Designing a minibinder for bacterial thioredoxin

The target is bacterial thioredoxin: MAAKAVTEHEWEAEVLQSPVPVLVDFWAIWCGPCRLIAPIVEELAVQYAGKLKVLKVDVDKEQNLAIRHGIMSIPTLLLFKNGQVVDQIVGALPKGVIEERVKRHLD

The starting binder is: SFEREARRRLFYMGRALFEMVEREGIRLTEEGFRRIREELMLEPESEEEKRLFERLFREKYREYLRARR

Predicted complex (target, then binder):
């Protein structure tokens, strides 16, 4: 899987210090809509390899990460650039909508 | 526990779940709550847990309705 799981321990290095924008998928196994966008997230990870890092956070395993970032529903995609949240995409939206929002922030 | 999981799943799925219930016209009957629990992958092991889920769902649904005002 090109989209990789990330933990709280890894967060600083993998997300905040990333040299490229990072798309983070907050999800859980019991979330039907999360499963609908999972293939989209994987496609973006493959399509933009080298320009975009794509990570996944399981809110059951990483409860503190979800709380710290104010995640109030899933799926939620957070887009980080230079260590800052630059977009929040809530809900299971079509690939074209997600991709267009992500592309705005790619170099 | 069942209660803790039900509360967490209602929290994270809340808006999407309530919109689905409204969109599909799911009535809050035994069958309707069974469909809602299936959507959340919650499997109560007793009538007590079923009634607990129904109370939690109604509580969160009222909160959702108030927040829309």
């Amino acid at each position: 899987m090109a989209a990789k799981a990330v933990t709280e321990h890894e967060w600083e290095a993998e997300v905040l210090q990333s040299p490229v924008p990072v798309l983070v998928d907050f999800w859980a196994i019991w979330c039907g809509p999360c499963r609908l966008i999972a293939p989209i997230v994987e496609e973006l990870a493959v399509q933009y390899a080298g320009k975009l890092k794509v990570l996944k956070v399981d809110v059951d395993k990483e409860q503190n990460l979800a709380i710290r970032h104010g995640i109030m529903s899933i799926p939620t995609l957070l887009l980080f650039k230079n260590g800052q949240v630059v977009d929040q995409i809530v809900g299971a939206l079509p690939k074209g909508v997600i991709e267009e929002r992500v592309k705005r922030h790619l170099d | 526990s069942f209660e803790r999981e039900a509360r967490r799943r209602l929290f994270y799925m809340g808006r999407a779940l309530f919109e689905m219930v409204e969109r599909e016209g799911i009535r809050l009957t035994e069958e309707g709550f069974r469909r809602i629990r299936e959507e959340l992958m919650l499997e109560p092991e007793s009538e007590e847990e079923k009634r607990l889920f129904e109370r939690l769902f109604r509580e969160k649904y009222r909160e959702y309705l108030r927040a829309r005002r």

All structures and binding outcomes here come from computation, and none has been measured.

1. What happens when binder arginine 9 goes to isoleucine and phenylalanine 11 to tyrosine, both in helix 1? The pair is predicted to be very harmful. Arg9 lay against target Trp30 and Phe11 against target Met72, but the variant cannot be placed reliably. This trial alone cannot apportion the blame.

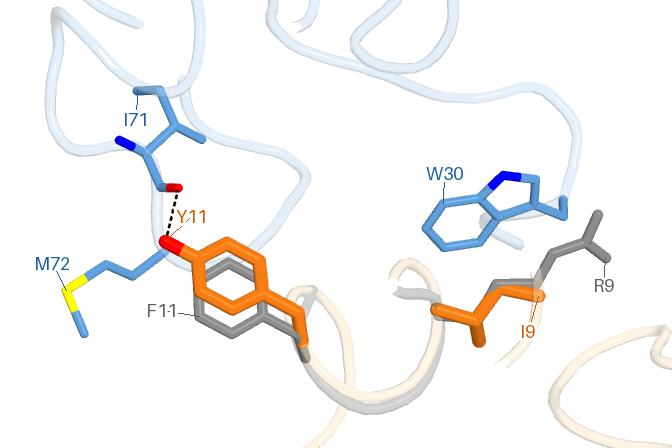
Arginine 9 to isoleucine and phenylalanine 11 to tyrosine, with old side chains gray, new ones orange, and target Trp30, Ile71 and Met72 blue. Throughout, dashed lines are the polar contacts of just the one model drawn; the text counts only contacts that most of the models share.

2. What about glutamate 5 to serine, tyrosine 12 to lysine, glutamate 39 to aspartate and leucine 40 to arginine? The modelled interaction gets far weaker, with no dependable pose. Binder Tyr12 nestled among target Trp30, Val59, Ile71, Ser73 and Ile74, while the other three had little contact. A charge in that largely nonpolar pocket is a plausible cause.

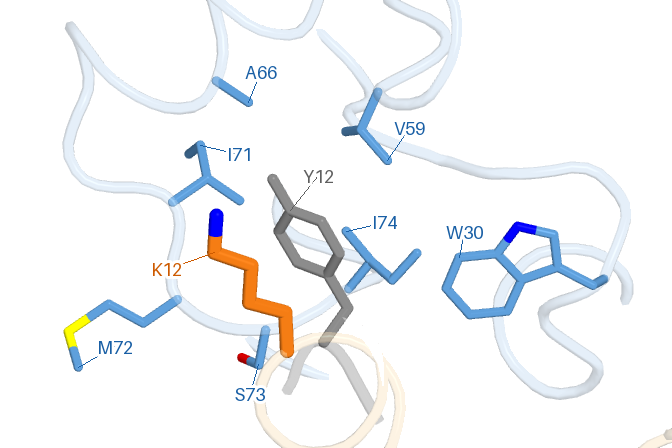
Tyrosine 12 to lysine, laid onto the earlier pose, with target Trp30, Val59, Ile71 and Ile74.

3. How does the binder fare with arginine 8 to threonine, arginine 9 to leucine, phenylalanine 11 to arginine and leucine 40 to arginine? It comes out far behind in the prediction, its placement uncertain. Arg8 had a salt bridge to target Asp60, a hydrogen bond to the Val59 backbone and contact with Gln63. Its loss may matter, but residues touching target Trp30 and Met72 change too.

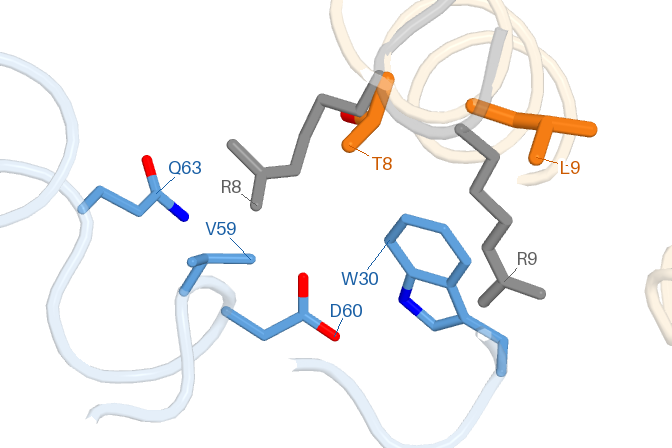
Arginine 8 to threonine and arginine 9 to leucine, laid onto the earlier pose, with target Trp30, Val59, Asp60 and Gln63.

4. And arginine 8 to glutamine alone? This is expected to reduce affinity sharply, and no trustworthy pose emerges. Glutamine can form hydrogen bonds but is shorter and neutral, which suggests that the binder relies on arginine's reach and charge opposite target Asp60.

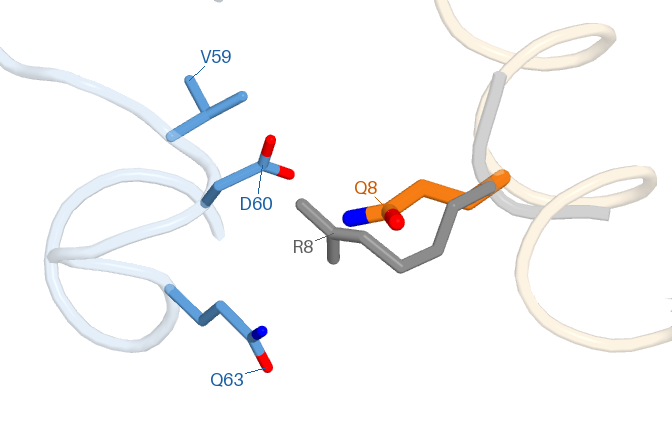
Arginine 8 to glutamine, with target Val59, Asp60 and Gln63.

5. What does glutamate 39 to aspartate do by itself, in helix 3? It is predicted to be helpful, and the variant becomes the working design. Glu39 grazed target Trp30 and Pro33, and the shorter Asp39 grazes only Trp30. Such faint contacts do not explain the gain.

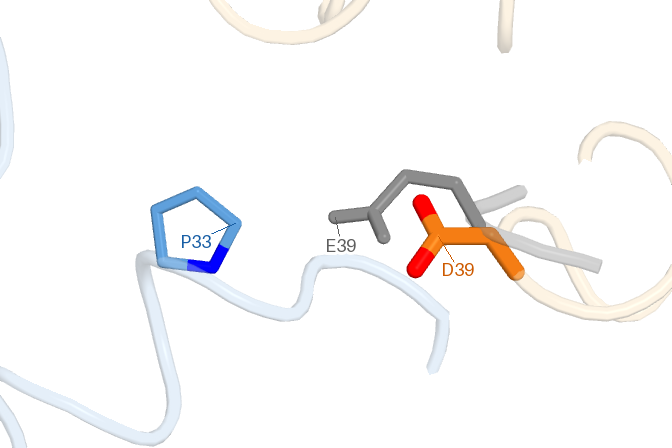
Glutamate 39 to aspartate, with target Pro33.

6. What follows from arginine 9 to lysine? The modelled interaction gets weaker. Lys9 still rests on target Trp30, and binder Glu5 no longer sits near the like-charged target Asp60, so the contacts show no obvious penalty. Perhaps arginine's flat guanidinium group suits the tryptophan ring better.

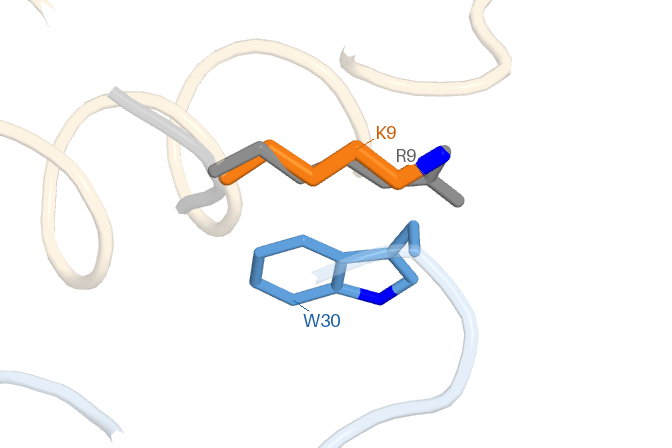
Arginine 9 to lysine, with target Trp30.

7. Suppose arginine 9 to lysine comes with alanine 16 to aspartate, in helix 2? This too is expected to hurt. Lys9 keeps its contact with target Trp30, while Asp16 just brushes target Pro33 and Ile74, where alanine had no lasting contact. That light touch apparently cannot offset the lysine.

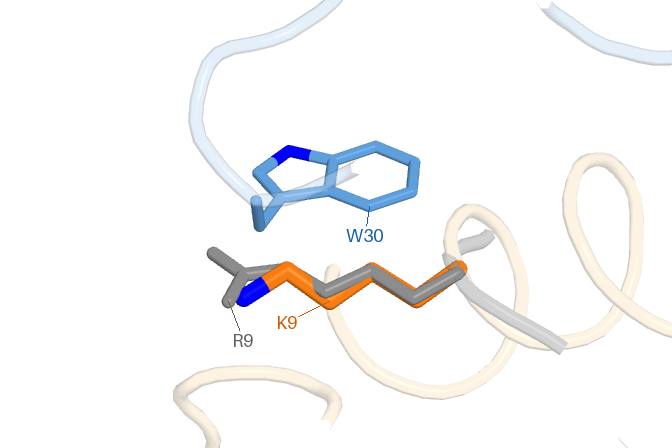
Arginine 9 to lysine, with target Trp30.

8. What is the effect of tyrosine 12 to phenylalanine? It is predicted to be very harmful. Tyr12 filled the pocket by target Trp30, Val59 and Ile71, its backbone hydrogen-bonded to that of Ile74, yet removing just its hydroxyl leaves the pose unresolved. No hydrogen bond from that hydroxyl is evident, so the reason is unclear.

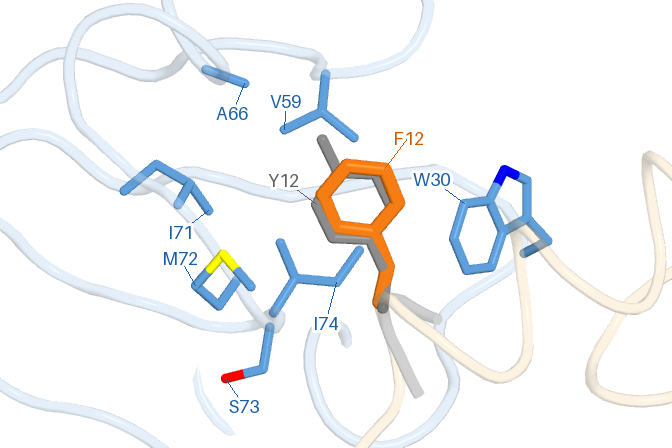
Tyrosine 12 to phenylalanine, with target Trp30, Val59, Ile71 and Ile74.

9. What of arginine 9 to alanine, tyrosine 12 to leucine, methionine 13 to glycine and leucine 40 to lysine? Together they are expected to hurt badly, and no reliable complex is found. All four original residues touched target Trp30, Leu40 only faintly, and Met13 also covered Cys31 and Pro33. Shrinking three of them probably removes too much packing surface.

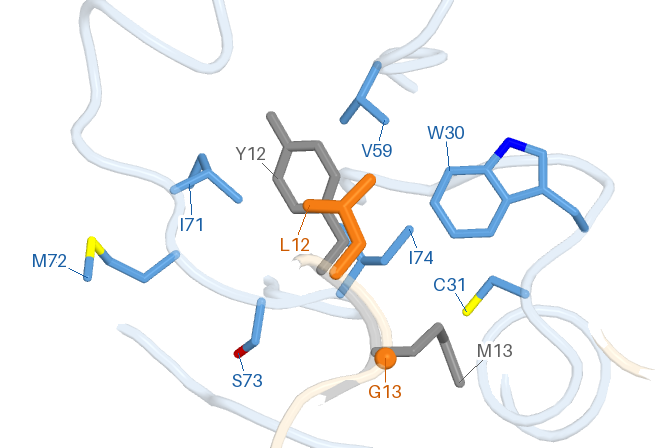
Tyrosine 12 to leucine and methionine 13 to glycine, laid onto the earlier pose, with target Trp30, Cys31, Val59 and Ile74.

10. How does arginine 9 to isoleucine do alone? It comes out far behind in the prediction. The contact with target Trp30 gives way to an uncertain pose, so this substitution could account for trial 1. A bulky side chain that branches near the backbone may fit poorly against the ring.

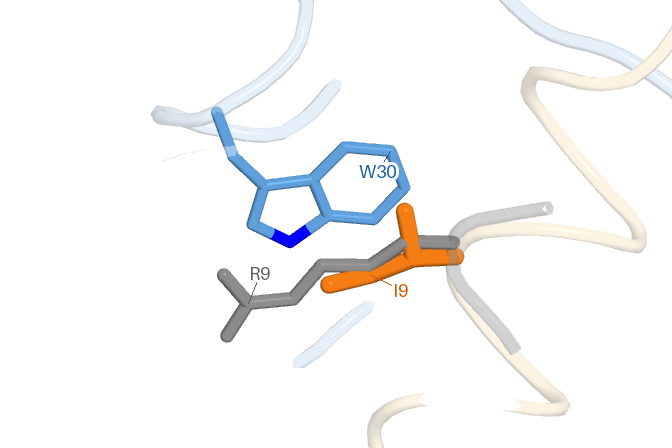
Arginine 9 to isoleucine, with target Trp30.

11. What comes of glutamate 5 to arginine, alanine 16 to aspartate, leucine 17 to histidine and threonine 29 to asparagine? The set is expected to enhance affinity and becomes the working design. Helix 2 now engages: Asp16 hydrogen-bonds to the backbone of target Ala92 and joins His17 and Met20 against target Pro33. Binder Leu40 gains target Trp30 and Met41 gains Ile29, while Met13 gives up its contacts. Arg5 and Asn29 make no lasting contact, though replacing Glu5 removes a negative charge near target Asp60. No substitution can be credited alone.

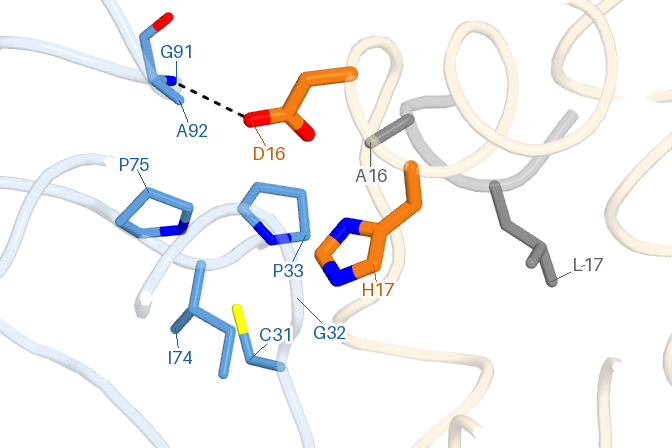
Alanine 16 to aspartate and leucine 17 to histidine, with target Gly32, Pro33, Ile74 and Ala92.

12. Now what about aspartate 16 to proline, with alanine 67 to arginine in helix 4? The modelled interaction gets much weaker. Position 67 stays clear of the target, but Pro16 loses both target Pro33 and the bond to Ala92. Binder His17, Met20 and Leu40 also lose contacts as Met13 returns to the interface. Proline cannot supply aspartate's hydrogen bond and may distort helix 2.

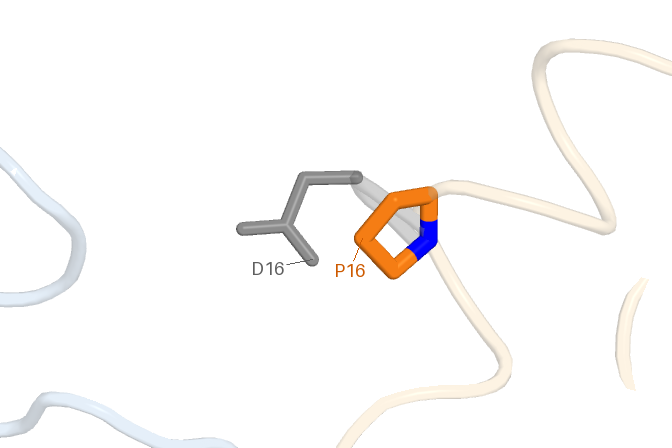
Aspartate 16 to proline, with the old binder laid onto the new pose and no target residue close enough to draw.

13. How do arginine 9 to tryptophan and methionine 20 to phenylalanine fare? They are expected to reduce affinity greatly, leaving no convincing pose. Rigid rings replace flexible chains that lay on target Trp30 and Pro33, respectively, and either could crowd the interface.

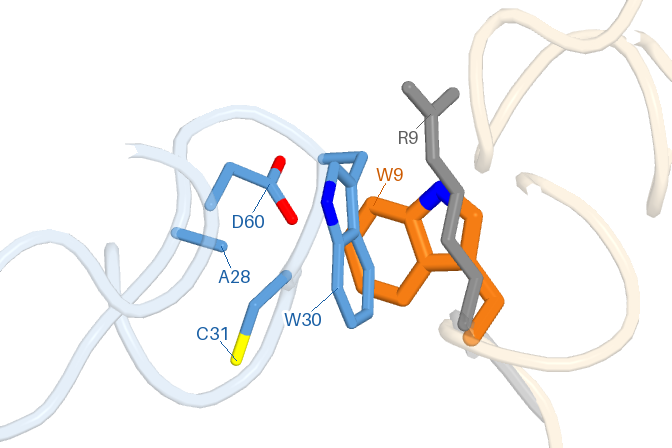
Arginine 9 to tryptophan, laid onto the earlier pose, with target Trp30, Cys31 and Asp60.

14. What results from arginine 9 to alanine, phenylalanine 11 to tyrosine, aspartate 16 to phenylalanine and tyrosine 64 to phenylalanine? The combination is predicted to be very harmful. Ala9 and Tyr11 still touch target Trp30 and Met72, and position 64 stays out of contact. Phe16 meets target Pro33 but lacks the bond to Ala92, and binder Met13 again takes over from His17, Met20 and Leu40. The echo of trial 12 suggests that Asp16 helps hold helix 2 on the target.

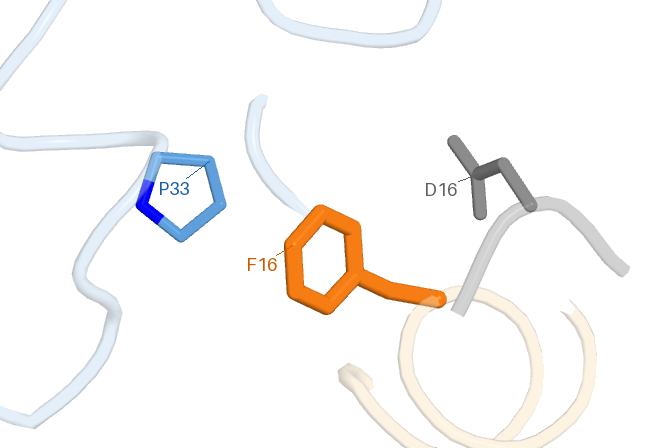
Aspartate 16 to phenylalanine, with the old binder laid onto the new pose, beside target Pro33.

15. And arginine 4 to histidine, tyrosine 12 to phenylalanine, aspartate 16 to tryptophan and methionine 20 to lysine? These are expected to hurt. Position 4 remains out of contact, and this time Phe12 holds the pocket. Trp16 lies against target Trp30, Cys31 and Pro33, bonding to the backbone of Ile74 instead of Ala92, and binder Arg9 gains a salt bridge to target Asp60. However, binder residues 17 and 20 leave target Pro33 and Arg8 loses its bond to Val59, which may outweigh those gains.

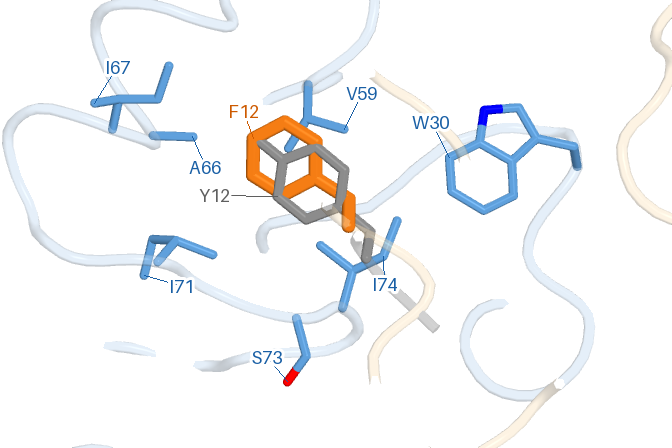
Tyrosine 12 to phenylalanine, with target Trp30, Val59, Ala66, Ile71 and Ile74.

16. Where do arginine 9 to asparagine and valine 21 to isoleucine lead? The pair comes out ahead in the prediction and is carried forward as the working design. Asn9 keeps the packing on target Trp30 and adds a hydrogen bond to it. Binder His17 now reaches Trp30 too, although Arg8 drops its bond to target Val59. With position 21 in helix 2 making no sustained contact, the small polar amide is the likelier contributor, but it is not tested alone.

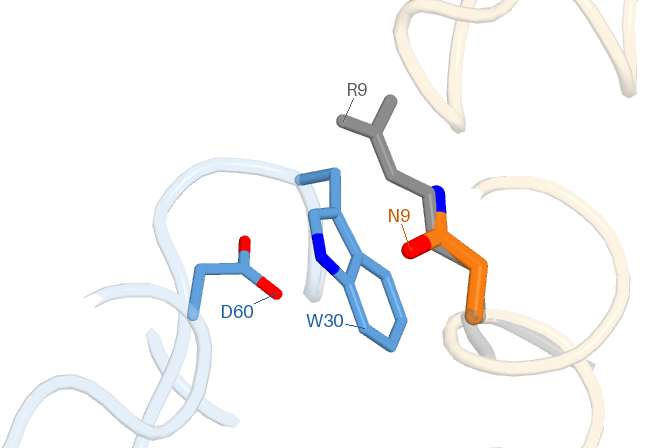
Arginine 9 to asparagine, with target Trp30 and Asp60.

17. What does glycine 14 to tyrosine do, in the loop after helix 1? It is predicted to be very harmful. Gly14 only skimmed target Ser73 and Ile74, whereas Tyr14 presses on Ser73, Val90 and Gly91, and binder Tyr12 gains target Met72. The added contact may come at the cost of straining a tight turn.

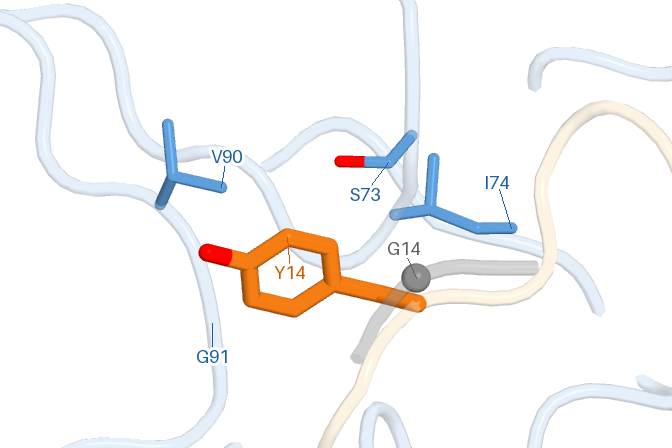
Glycine 14 to tyrosine, with target Ser73, Ile74, Val90 and Gly91.

18. What about glycine 14 to threonine? Again the modelled interaction gets far weaker. Thr14 settles against target Ser73 and Ile74, and Tyr12 again gains Met72, but binder Met20 loses target Leu36. Since side chains of two quite different sizes both fare poorly, the loop probably needs glycine's compactness or backbone freedom.

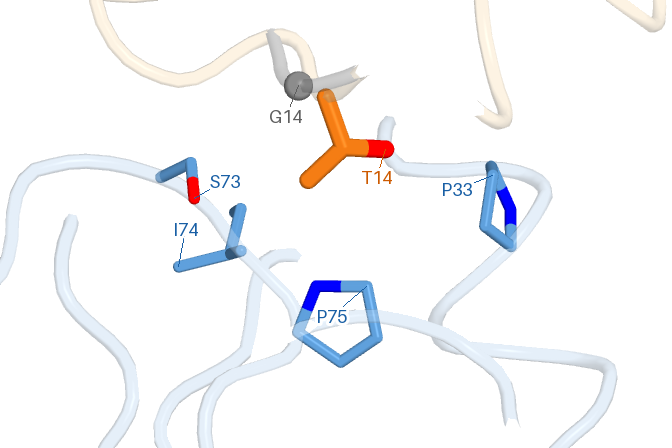
Glycine 14 to threonine, with target Pro33, Ser73, Ile74 and Pro75.

19. What happens with phenylalanine 11 to methionine, tyrosine 12 to histidine, leucine 40 to methionine and methionine 41 to arginine? They are expected to reduce affinity substantially. Met11 hardly reaches target Met72. His12 keeps the backbone bond to target Ile74 and adds a bond to the Met72 backbone, but loses Val59 and Ser73. Met40 stays on target Trp30, while Arg41 leaves it and only grazes Ile29. One new hydrogen bond seemingly cannot repay so much lost packing.

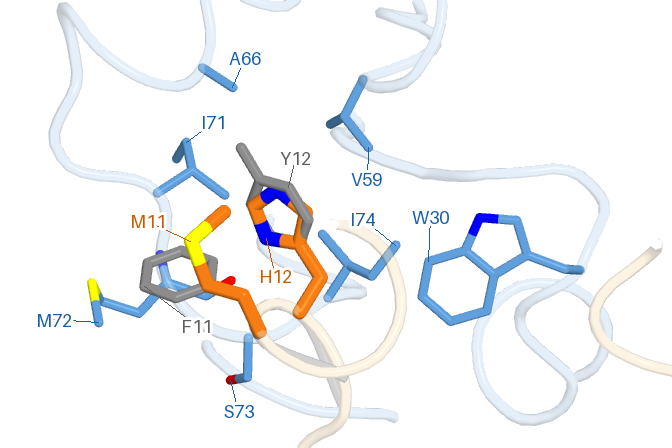
Tyrosine 12 to histidine and phenylalanine 11 to methionine, with target Trp30, Val59, Met72 and Ile74.

The best design is that of trial 16, which also carries the substitutions from trials 5 and 11. It comes out far ahead of the start in the prediction, with a confidently modelled interface.

Its sequence is: SFERRARRNLFYMGRDHFEMIEREGIRLNEEGFRRIREDLMLEPESEEEKRLFERLFREKYREYLRARR

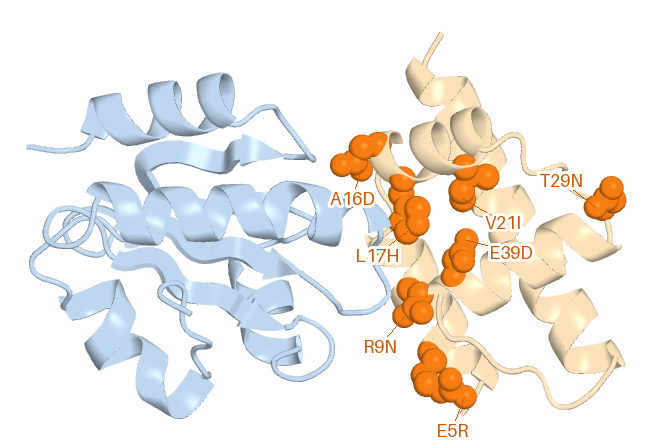
The final complex, with the target pale blue, the binder pale orange and side chains that differ from the start as orange spheres.

The predictions favor a binder that surrounds target Trp30, here with Asn9, Tyr12, His17, Leu40 and Met41. Position 12 does best as tyrosine, filling the pocket by target Val59 and Ile71 and pairing its backbone with Ile74. On either side, the models favor arginine at 8 for target Asp60 and phenylalanine at 11 for Met72. Position 9 appears to suit a small amide that can hydrogen-bond to Trp30. In helix 2, the preferred arrangement has Asp16 bonded to the Ala92 backbone and sharing Pro33 with His17 and a flexible, nonpolar Met20, though these preferences rest on combined substitutions.

The predictions argue against removing the charge at 8, placing isoleucine or lysine at 9, or replacing glycine at 14. Less directly, they also disfavor smaller or charged residues at 12, and proline or aromatic rings at 16.